Antibody Fv Variants Against an Actinomycetota Helix-Turn-Helix Transcriptional Regulator

The starting design is an antibody Fv modelled against a helix-turn-helix transcriptional regulator from Actinomycetota. All structures and binding outcomes here are computational predictions, and none comes from an assay.

Target sequence: MPTPSSQPDDELVALGTRLRDARETIGFTQSEVSGAIGIPRTSVLAIEAGKRNVTTAELKKFARLYRRSIEWLLGEAEPDLSSNVALFRATDALSPRDREQVLRFAEFLASGRPPEDSGAS

Starting design: VH: EVQLVESGGGLVQPGGSLRLSCAASGFTLDLFYIHWVRQAPGKGLEWVASILWVIGKTYYADSVKGRFTISADTSKNTAYLQMNSLRAEDTAVYYCARSRDRSLAYWGQGTLVTVSS VL: DIQMTQSPSSLSASVGDRVTITCRASQRVYNNNYLAWYQQKPGKAPKLLIYSASSLESGVPSRFSGSRSGTDFTLTISSLQPEDFATYYCQQTYNGKPVTFGQGTKVEIK

Co-folded model of the target and the binder:
């Protein structure tokens, strides 16, 4: 039985979706991207829809324009995450005891006030 | 259809060298991670090396660093694993694989490398 | 580096049984579930079953499923079939760094 999610067409759609998301995040129209990349607007539309292959040269231009890594566009790297998300990830890797210590230290730096013992859950 | 075909395996003496090839078809390898994964007889899977040609990144397992070199020739759509200073523990079936979303979605059939006196 | 520990290393089961295999990461995987499950039969290359911890690869029977709880990842075969007797591997990639495989779990006929 064919496996559409593992076929090149599915990968083209995924790439197109990431390119569209990146364009919308920075607030460009397809026409503005067309001008910046140097390809017709209909080609930008087709690329975003996964209907047209992206050349290596085109991908490098998109990465530069959108300020995104090629690895991210290709689905091979994690999204660029804020410092807050990185902090949450680091604390998730800690034991519950160590997470509590990190929390107490953060409260100390933020206010200089002692941590409150509320007993609330 | 995506296909990967390994070749170049064989019998080699310790300290010898061998070059494996991974011929890709159904896609251009420029934009995809290509991995080498090996499996010693009766043992599990062990990652060896990776390349992403478009950005020039390569990675190696500690066990092969300094001895093995991964490369690619985009004009032939082929990746290579140059293996130098081979040891008995390098005896394995060597697979090449192409990633999709950080998973190894496509695998070749494997090529056997035997390092023995 | 992240180590992957599979359990059990082998199991015996009958056709129709529910089979569960666990893979534990030594550290939490950042940003979610970049963990995959593979099936391998003797003399053959591994075959991708599950990607992103719980997404079913196209063409893989729905009796296979994957899940995650913290650093524990589980592959479940809801009703074992004769063609499911094989060795199963988990695999994780951390932020573009080395691919890490579990040790494997051999599923044998009772």
């Amino acid at each position: 039985m064919p496996t559409p999610s593992s076929q090149p067409d599915d990968e083209l759609v995924a790439l197109g979706t990431r390119l569209r998301d990146a364009r919308e995040t920075i607030g460009f129209t397809q026409s503005e991207v067309s001008g910046a990349i140097g390809i017709p607007r209909t080609s930008v539309l087709a690329i975003e829809a996964g209907k047209r292959n992206v050349t290596t040269a085109e991908l490098k231009k998109f990465a530069r324009l959108y300020r995104r890594s090629i690895e991210w566009l290709l689905g091979e790297a994690e999204p660029d995450l804020s410092s807050n998300v990185a902090l949450f990830r680091a604390t998730d890797a800690l034991s519950p005891r160590d997470r509590e210590q990190v929390l107490r230290f953060a409260e100390f730096l933020a206010s200089g006030r002692p941590p409150e013992d509320s007993g609330a859950s | 259809e995506v296909q990967l075909v390994e070749s170049g395996g064989g019998l080699v003496q310790p300290g010898g060298s061998l070059r494996l090839s991974c011929a890709a078809s159904g896609f251009t390898l420029d934009l995809f991670y290509i991995h080498w994964v090996r499996q010693a007889p009766g043992k599990g899977l062990e990652w060896v090396a990776s390349i992403l040609w478009v950005i020039g990144k390569t990675y190696y397992a500690d066990s092969v660093k300094g001895r093995f070199t991964i490369s690619a020739d985009t004009s032939k759509n082929t990746a290579y694993l140059q293996m130098n200073s081979l040891r008995a523990e390098d005896t394995a079936v060597y697979y090449c694989a192409r990633s999709r979303d950080r998973s190894l979605a496509y695998w070749g059939q494997g090529t056997l490398v035997t390092v023995s006196s | 580096d992240i180590q992957m520990t599979q359990s059990p290393s082998s199991l015996s089961a009958s056709v129709g049984d529910r089979v569960t295999i666990t893979c534990r990461a030594s550290q939490r995987v950042y940003n979610n579930n970049y963990l995959a499950w593979y099936q391998q039969k003797p003399g053959k290359a591994p075959k991708l079953l599950i990607y992103s911890a719980s997404s079913l690869e196209s063409g893989v029977p729905s009796r296979f499923s994957g899940s995650r709880s913290g650093t524990d990842f589980t592959l479940t075969i809801s009703s074992l079939q004769p063609e499911d007797f094989a060795t199963y591997y988990c695999q994780q990639t951390y932020n573009g760094k080395p691919v890490t495989f579990g040790q494997g779990t051999k599923v044998e006929i009772k």

Numbering runs sequentially along each chain, not by an antibody scheme. Binder residues are labelled VH or VL, and unlabelled residues belong to the target.

The Fv sits mainly on its heavy chain. In CDR-H1, VH Leu31 rests against Thr56, Leu59 and Leu74, while VH Tyr33 hydrogen-bonds to Glu71. In CDR-H2, VH Val54 and VH Ile55 cover Ile70, and VH Lys57 forms a salt bridge with Glu71. CDR-H3 spans an acidic surface, pairing VH Arg98 with Glu11 and VH Arg102 with Glu78. Each trial is compared with the working design, the best found up to that point.

1. The likely reading of VH p.Gly26Asn/p.Phe32Leu/p.Tyr106His is a large loss in predicted affinity. Beforehand, VH Tyr106 hydrogen-bonds to the backbone of Ser6, VH Phe32 grazes Glu11, and VH Gly26 makes no lasting contact. The variant cannot be placed reliably on the target. Histidine may be too short to keep the tyrosine's bond, but either CDR-H1 mutation could also be responsible.

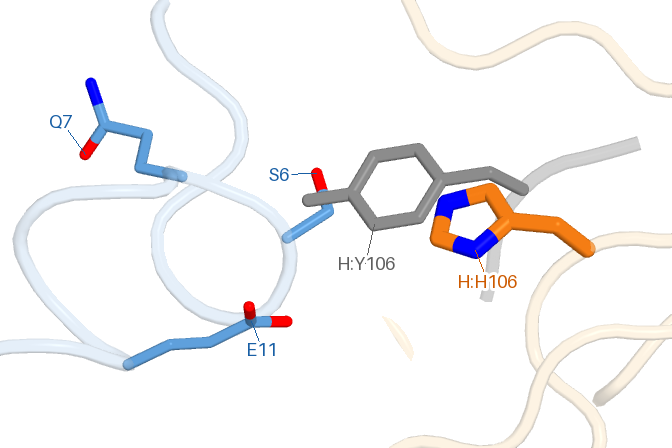
VH p.Tyr106His near Ser6, Gln7 and Glu11, with the old side chain gray, the new one orange and target residues blue. Throughout, dashed lines are the polar contacts of just the one model drawn; the discussion ignores those that don't recur across predictions.

2. VH p.Phe32Asn/p.Ser99His with VL p.Tyr30Trp appears highly detrimental to predicted binding. The original VH Ser99 in CDR-H3 hydrogen-bonds to Glu76, and the two aromatic residues only brush Glu11 and Glu78. Again no dependable pose emerges. Both trials so far remove VH Phe32, which might support its loop, although neither tests it alone.

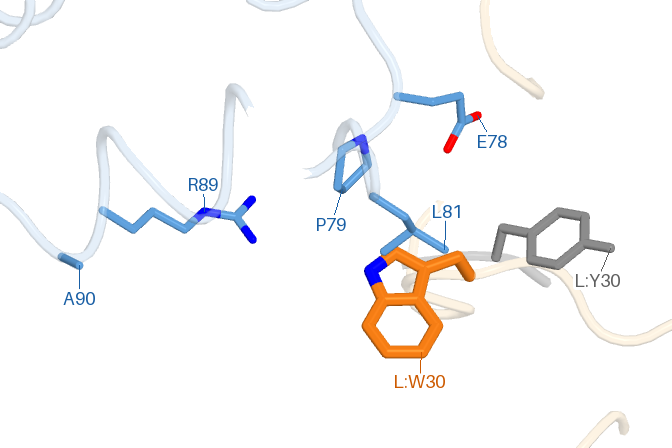
VL p.Tyr30Trp with Glu78, Pro79, Leu81, Arg89 and Ala90.

3. Carrying VL p.Tyr30Thr, the binder is predicted to hold the target about as well as the working design does. The CDR-L1 tyrosine's slight contact with Glu78 disappears, the pose shifts, and VL Tyr34 gains a hydrogen bond to that glutamate. The ring seems dispensable in this setting, but the mutation is not kept.

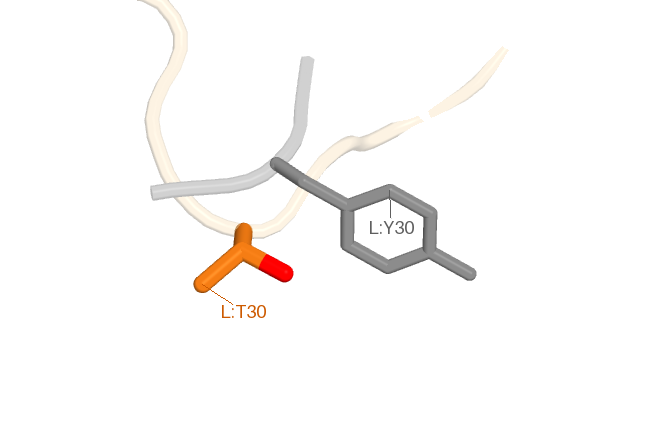
VL p.Tyr30Thr, with the old binder laid onto the new pose and no target residue near enough to draw.

4. For VH p.Arg100Lys, the prediction is probably no real difference in affinity. This CDR-H3 arginine lies against Ser6 and Glu11. In a shifted pose, lysine stays against Glu11 and forms a salt bridge with Asp10. Either positive side chain plausibly suits this acidic patch, and the starting design stays in place.

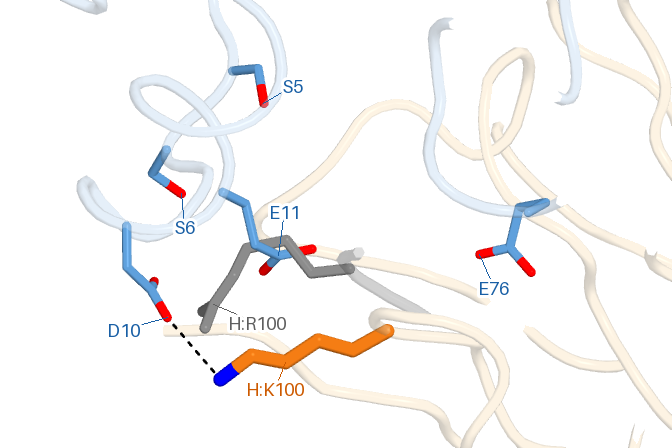
VH p.Arg100Lys among Ser5, Ser6, Asp10, Glu11 and Glu76.

5. VH p.Ser103Pro with VL p.Ser58Asn/p.Asn95His appears beneficial to predicted binding, and all three mutations are carried forward. In CDR-L2, VL Asn58 meets Gln7, where serine only skimmed Ser5 and Ser6. In CDR-L3, VL His95 lies against Glu76, where asparagine hardly reached Glu78. VH Pro103, like the serine before it, makes no stable contact, though it may stiffen CDR-H3.

The pose also shifts. VH Leu52 moves from Glu71 to Leu74, and VH Tyr33 and VH Ser99 lose their hydrogen bonds to Glu71 and Glu76, respectively. VH Arg100, VH Asp101 and VH Arg102 now hydrogen-bond with Glu11 through backbone groups, and VH Asp101 pairs with Arg18. This rearrangement may underlie the gain, which cannot be credited to any one mutation.

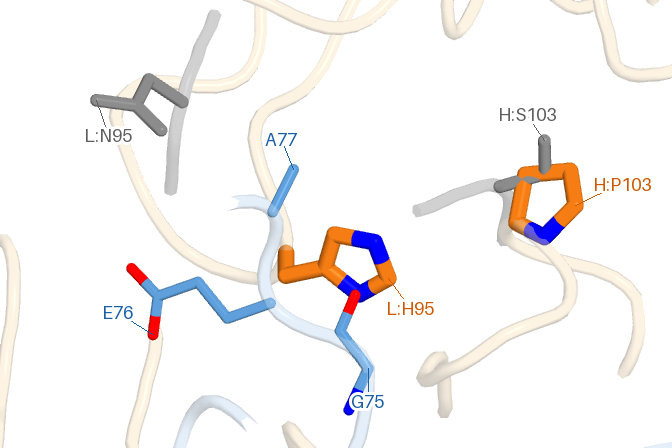
VL p.Asn95His and VH p.Ser103Pro with Gly75, Glu76 and Ala77, the old binder laid onto the new pose.

6. With VH p.Ile55His, the modelled interaction is far weaker than that of the working design. Histidine keeps the isoleucine's contacts with Ile70 and Glu71 and adds a hydrogen bond to Glu71, while VL Tyr34 gains contacts with Ala77. These additions do not explain the loss. One inference is that a polar ring suits the surface of Ile70 less well than a compact aliphatic group.

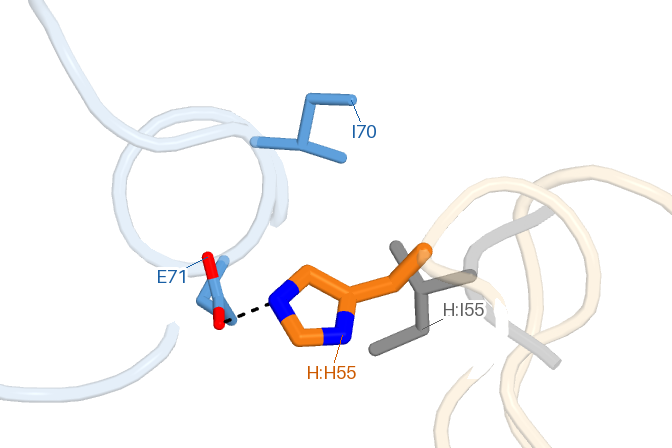
VH p.Ile55His beside Ile70 and Glu71.

7. VH p.Arg98Lys with VL p.Asn31Gly/p.Asn58Asp probably brings a large loss in computed affinity. In the working design, VH Arg98 forms a salt bridge with Glu11, VL Asn58 touches Gln7, and VL Asn31 has no regular partner. The variant's placement is too uncertain to assign contacts. Lysine may reproduce the bridge poorly, or the new aspartate may be repelled by nearby Asp10, but the trial separates neither effect.

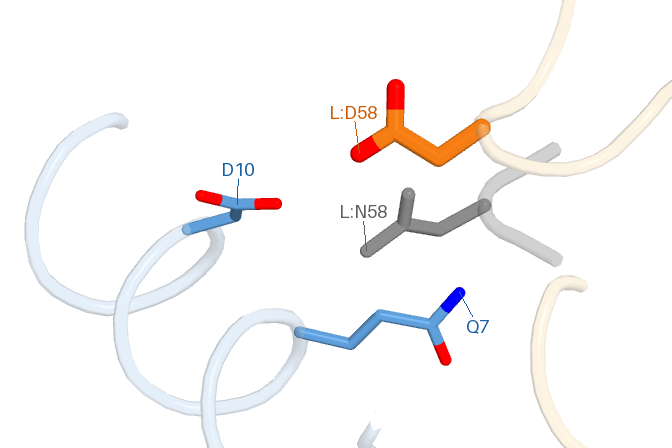
VL p.Asn58Asp near Gln7 and Asp10.

8. VH p.Arg102Met appears detrimental to predicted binding. Methionine retains the arginine's contact and backbone hydrogen bond with Glu11 and also touches Asp10, but neighbouring VH Asp101 loses its own backbone bond to Glu11. A positive charge beside these acidic residues probably helps even without a salt bridge, and nonpolar contact does not seem to replace it.

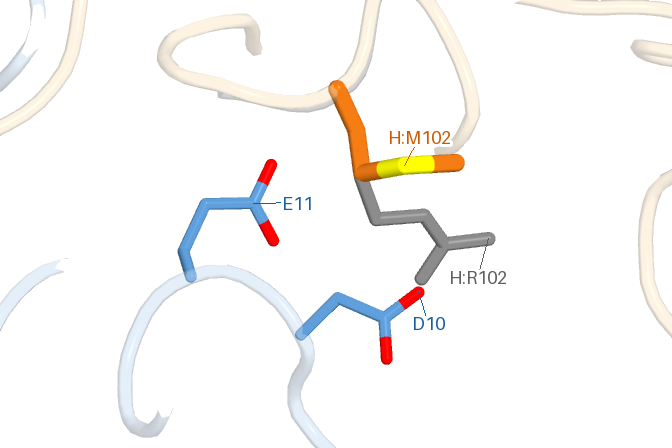
VH p.Arg102Met with Asp10 and Glu11, the old binder laid onto the new pose.

9. Carrying VH p.Phe32Ile with VL p.Tyr30Lys/p.Tyr94Ile, the binder forms a much weaker predicted interaction than the working design. VH Ile32 meets Gln7 in place of a faint contact with Glu11. VL Lys30 gives up the tyrosine's contact with Pro79 and scarcely reaches Glu78, while VL Ile94 newly grazes Glu76. Elsewhere, VH Val54 leaves Ile70 and VH Asp101 loses its backbone bond to Glu11. The combination thus seems to loosen both CDR-H2 and CDR-H3.

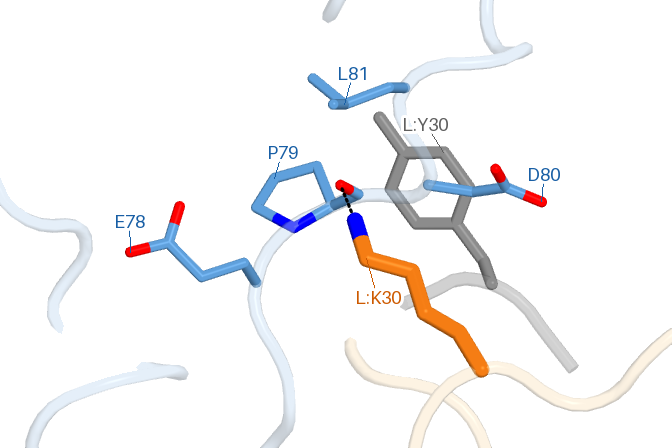
VL p.Tyr30Lys with Glu78, Pro79, Asp80 and Leu81, the old binder laid onto the new pose.

10. The expected result of VH p.Leu52Pro/p.Arg100Ile with VL p.Asn31Phe is a steep fall in affinity. VH Leu52 and VH Arg100 both adjoin Leu74 beforehand, and the arginine also bonds to the backbone of Glu11, whereas VL Asn31 has no steady contact. The variant yields no trustworthy complex. Proline could distort CDR-H2, and isoleucine lacks the arginine's charge and reach, but the cause remains unresolved.

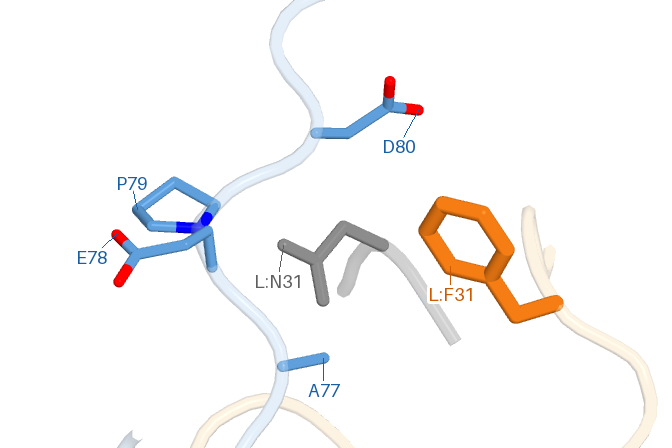
VL p.Asn31Phe near Ala77, Glu78, Pro79 and Asp80, the variant laid onto the earlier pose.

11. VH p.Val54Trp appears strongly detrimental to predicted binding. Valine sits against Ile70, whereas the tryptophan variant finds no convincing position on the target. Since this mutation is made alone, the effect is its own. The indole is probably too large for the space beside the helices bearing Thr56 and Ile70.

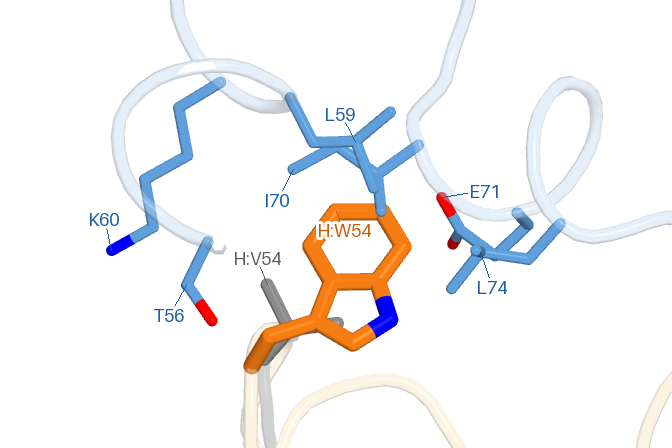
VH p.Val54Trp among Thr56, Leu59, Lys60, Ile70, Glu71 and Leu74, the variant laid onto the earlier pose.

12. With VH p.Lys57Arg/p.Ser99Arg/p.Arg102Leu, the computed interaction falls far short of the working design's. VH Lys57 had bridged to Glu71 and VH Arg102 had engaged Glu11, while VH Ser99 had no persistent contact. No reliable arrangement replaces these. Losing the charge of VH Arg102 echoes trial 8, though a bulky arginine in place of VH Ser99 could also disrupt the loop.

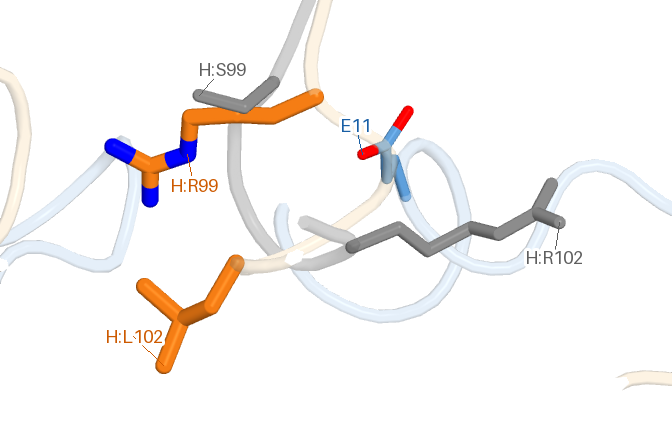
VH p.Ser99Arg/p.Arg102Leu near Glu11, the variant laid onto the earlier pose.

13. VH p.Asp101Glu reads as a probable loss in predicted affinity. Glutamate keeps the salt bridge with Arg18, the contacts with Glu11 and Ala14, and the unfavourable closeness to the charge of Glu11, but lacks the aspartate's backbone hydrogen bond. VH Phe32 gains contact with Glu11 and VH Arg102 pairs with Asp10, yet VH Leu52 leaves Leu74 and VH Lys57 loses Glu71. The extra methylene may displace the Fv enough to disturb CDR-H2.

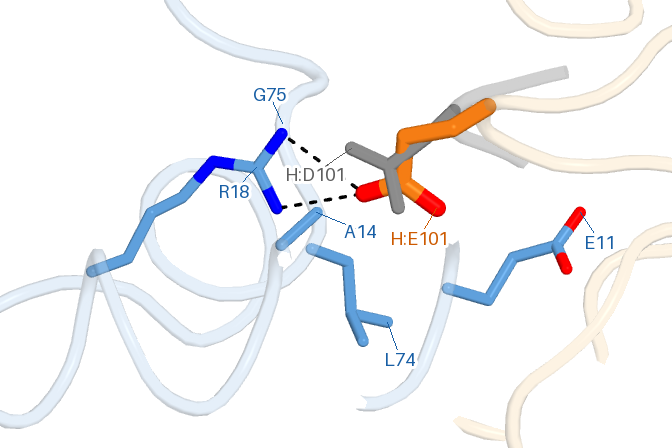
VH p.Asp101Glu with Glu11, Ala14, Arg18, Leu74 and Gly75.

14. VH p.Val54Thr/p.Asp101Ile with VL p.Tyr94Leu appears very unfavourable for predicted binding. VH Thr54 still touches Ile70, and VL Leu94, like the tyrosine, has no lasting contact. VH Ile101 nestles among Ala14, Leu15, Arg18, Leu74 and Gly75 and makes a backbone hydrogen bond with Leu74, but cannot form a salt bridge with Arg18. VH Arg98 loses its bridge to Glu11, while VH Arg100 and VH Arg102 gain bridges to Glu11 and Asp10, respectively. The lost pairings may outweigh the new contacts, although the polar threonine could contribute too.

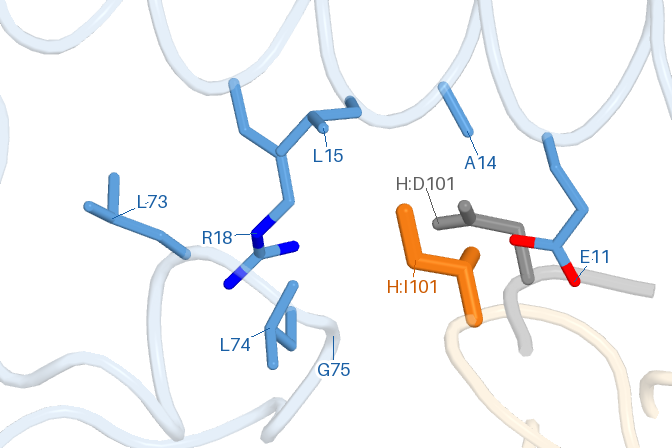
VH p.Asp101Ile among Glu11, Ala14, Leu15, Arg18, Leu73, Leu74 and Gly75.

15. Carrying VH p.Val54Ile/p.Ile55Lys with VL p.His95Thr, the binder is expected to engage the target far more weakly than the working design. The original VH residues cover Ile70 and Glu71, and VL His95 rests against Glu76. The variant has no well-defined pose. Added bulk and charge over Ile70 are plausible causes, as is removal of the histidine.

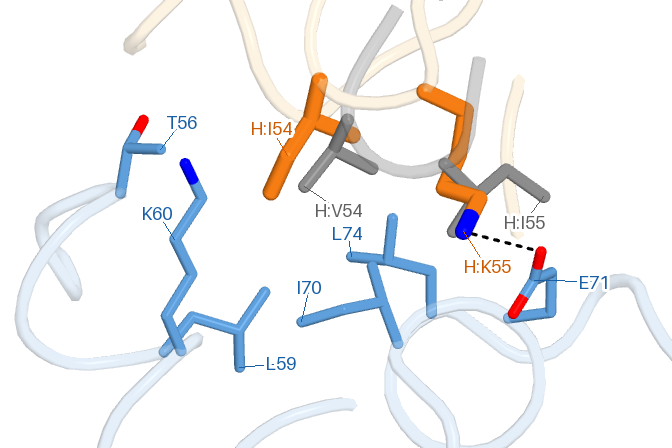
VH p.Val54Ile/p.Ile55Lys with Thr56, Leu59, Lys60, Ile70, Glu71 and Leu74.

16. The likely effect of VH p.Ile55Val is a gain in predicted affinity, and the mutation enters the working design. Valine touches Ile70 and Glu71 just as isoleucine does, so its contacts alone do not account for the improvement. Read alongside the histidine and lysine variants, the result suggests that a small, branched, nonpolar side chain lets CDR-H2 seat more easily.

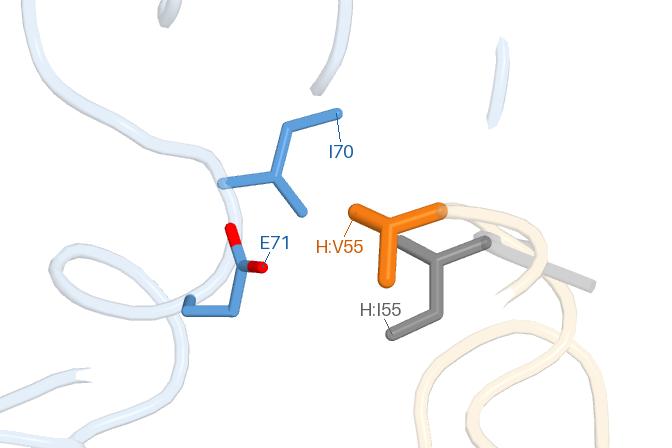
VH p.Ile55Val beside Ile70 and Glu71.

17. VH p.Val54Ile/p.Asp101Arg with VL p.His95Asn appears severely detrimental to predicted binding. In the working design, VH Val54 touches Thr56 and Ile70, VH Asp101 pairs with Arg18, and VL His95 lies along Gly75 and Glu76, bonding to the latter's backbone. The variant cannot be positioned with confidence. Reversing the charge opposite Arg18 should create repulsion, but the other two mutations may share the blame.

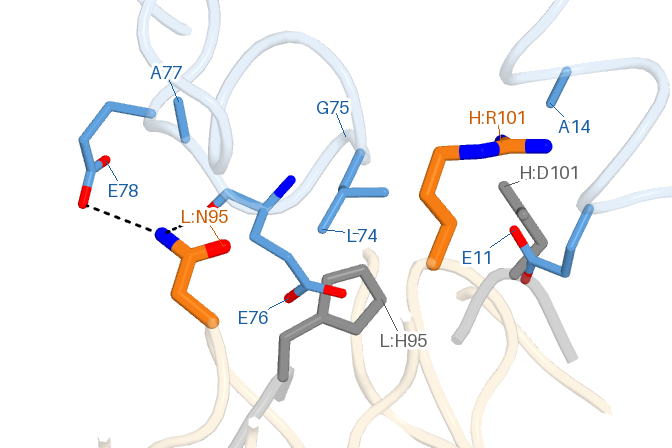
VH p.Asp101Arg and VL p.His95Asn with Glu11, Ala14, Leu74, Gly75, Glu76, Ala77 and Glu78.

The best design overall comes from trial 16 and carries VH p.Ile55Val/p.Ser103Pro with VL p.Ser58Asn/p.Asn95His. Its predicted binding is far better than that of the starting design, and its interface is modelled with moderate confidence.

Final design: VH: EVQLVESGGGLVQPGGSLRLSCAASGFTLDLFYIHWVRQAPGKGLEWVASILWVVGKTYYADSVKGRFTISADTSKNTAYLQMNSLRAEDTAVYYCARSRDRPLAYWGQGTLVTVSS VL: DIQMTQSPSSLSASVGDRVTITCRASQRVYNNNYLAWYQQKPGKAPKLLIYSASSLENGVPSRFSGSRSGTDFTLTISSLQPEDFATYYCQQTYHGKPVTFGQGTKVEIK

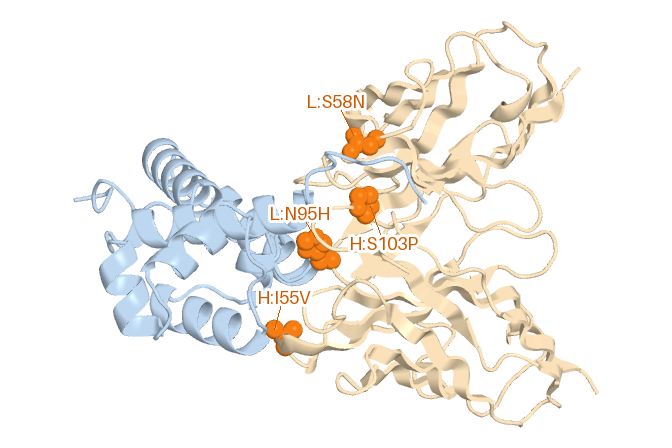
The whole final complex, with the target pale blue, the binder pale orange and side chains that differ from the start as orange spheres.

The predictions favour compact aliphatic side chains over the target's Thr56, Leu59, Ile70 and Leu74. VH Leu31, VH Leu52, VH Val54 and VH Val55 supply them, flanked by hydrogen bonds from VH Asp30 to Thr56 and from VH Tyr33 to Glu76. Tryptophan at VH position 54 and histidine at VH position 55 are each strongly disfavoured.

Around this patch, the models favour complementary charges: VH Lys57 against Glu71, VH Arg98 and VH Arg102 near Glu11, and the short VH Asp101 against Arg18. VH position 100 accepts either arginine or lysine in the starting design. Lengthening VH Asp101 or replacing VH Arg102 with methionine weakens predicted binding. VL His95 suits the Gly75–Glu76 loop, although it is never tested alone. Extra contacts are a poor guide on this target, since several variants gain them and still fare worse.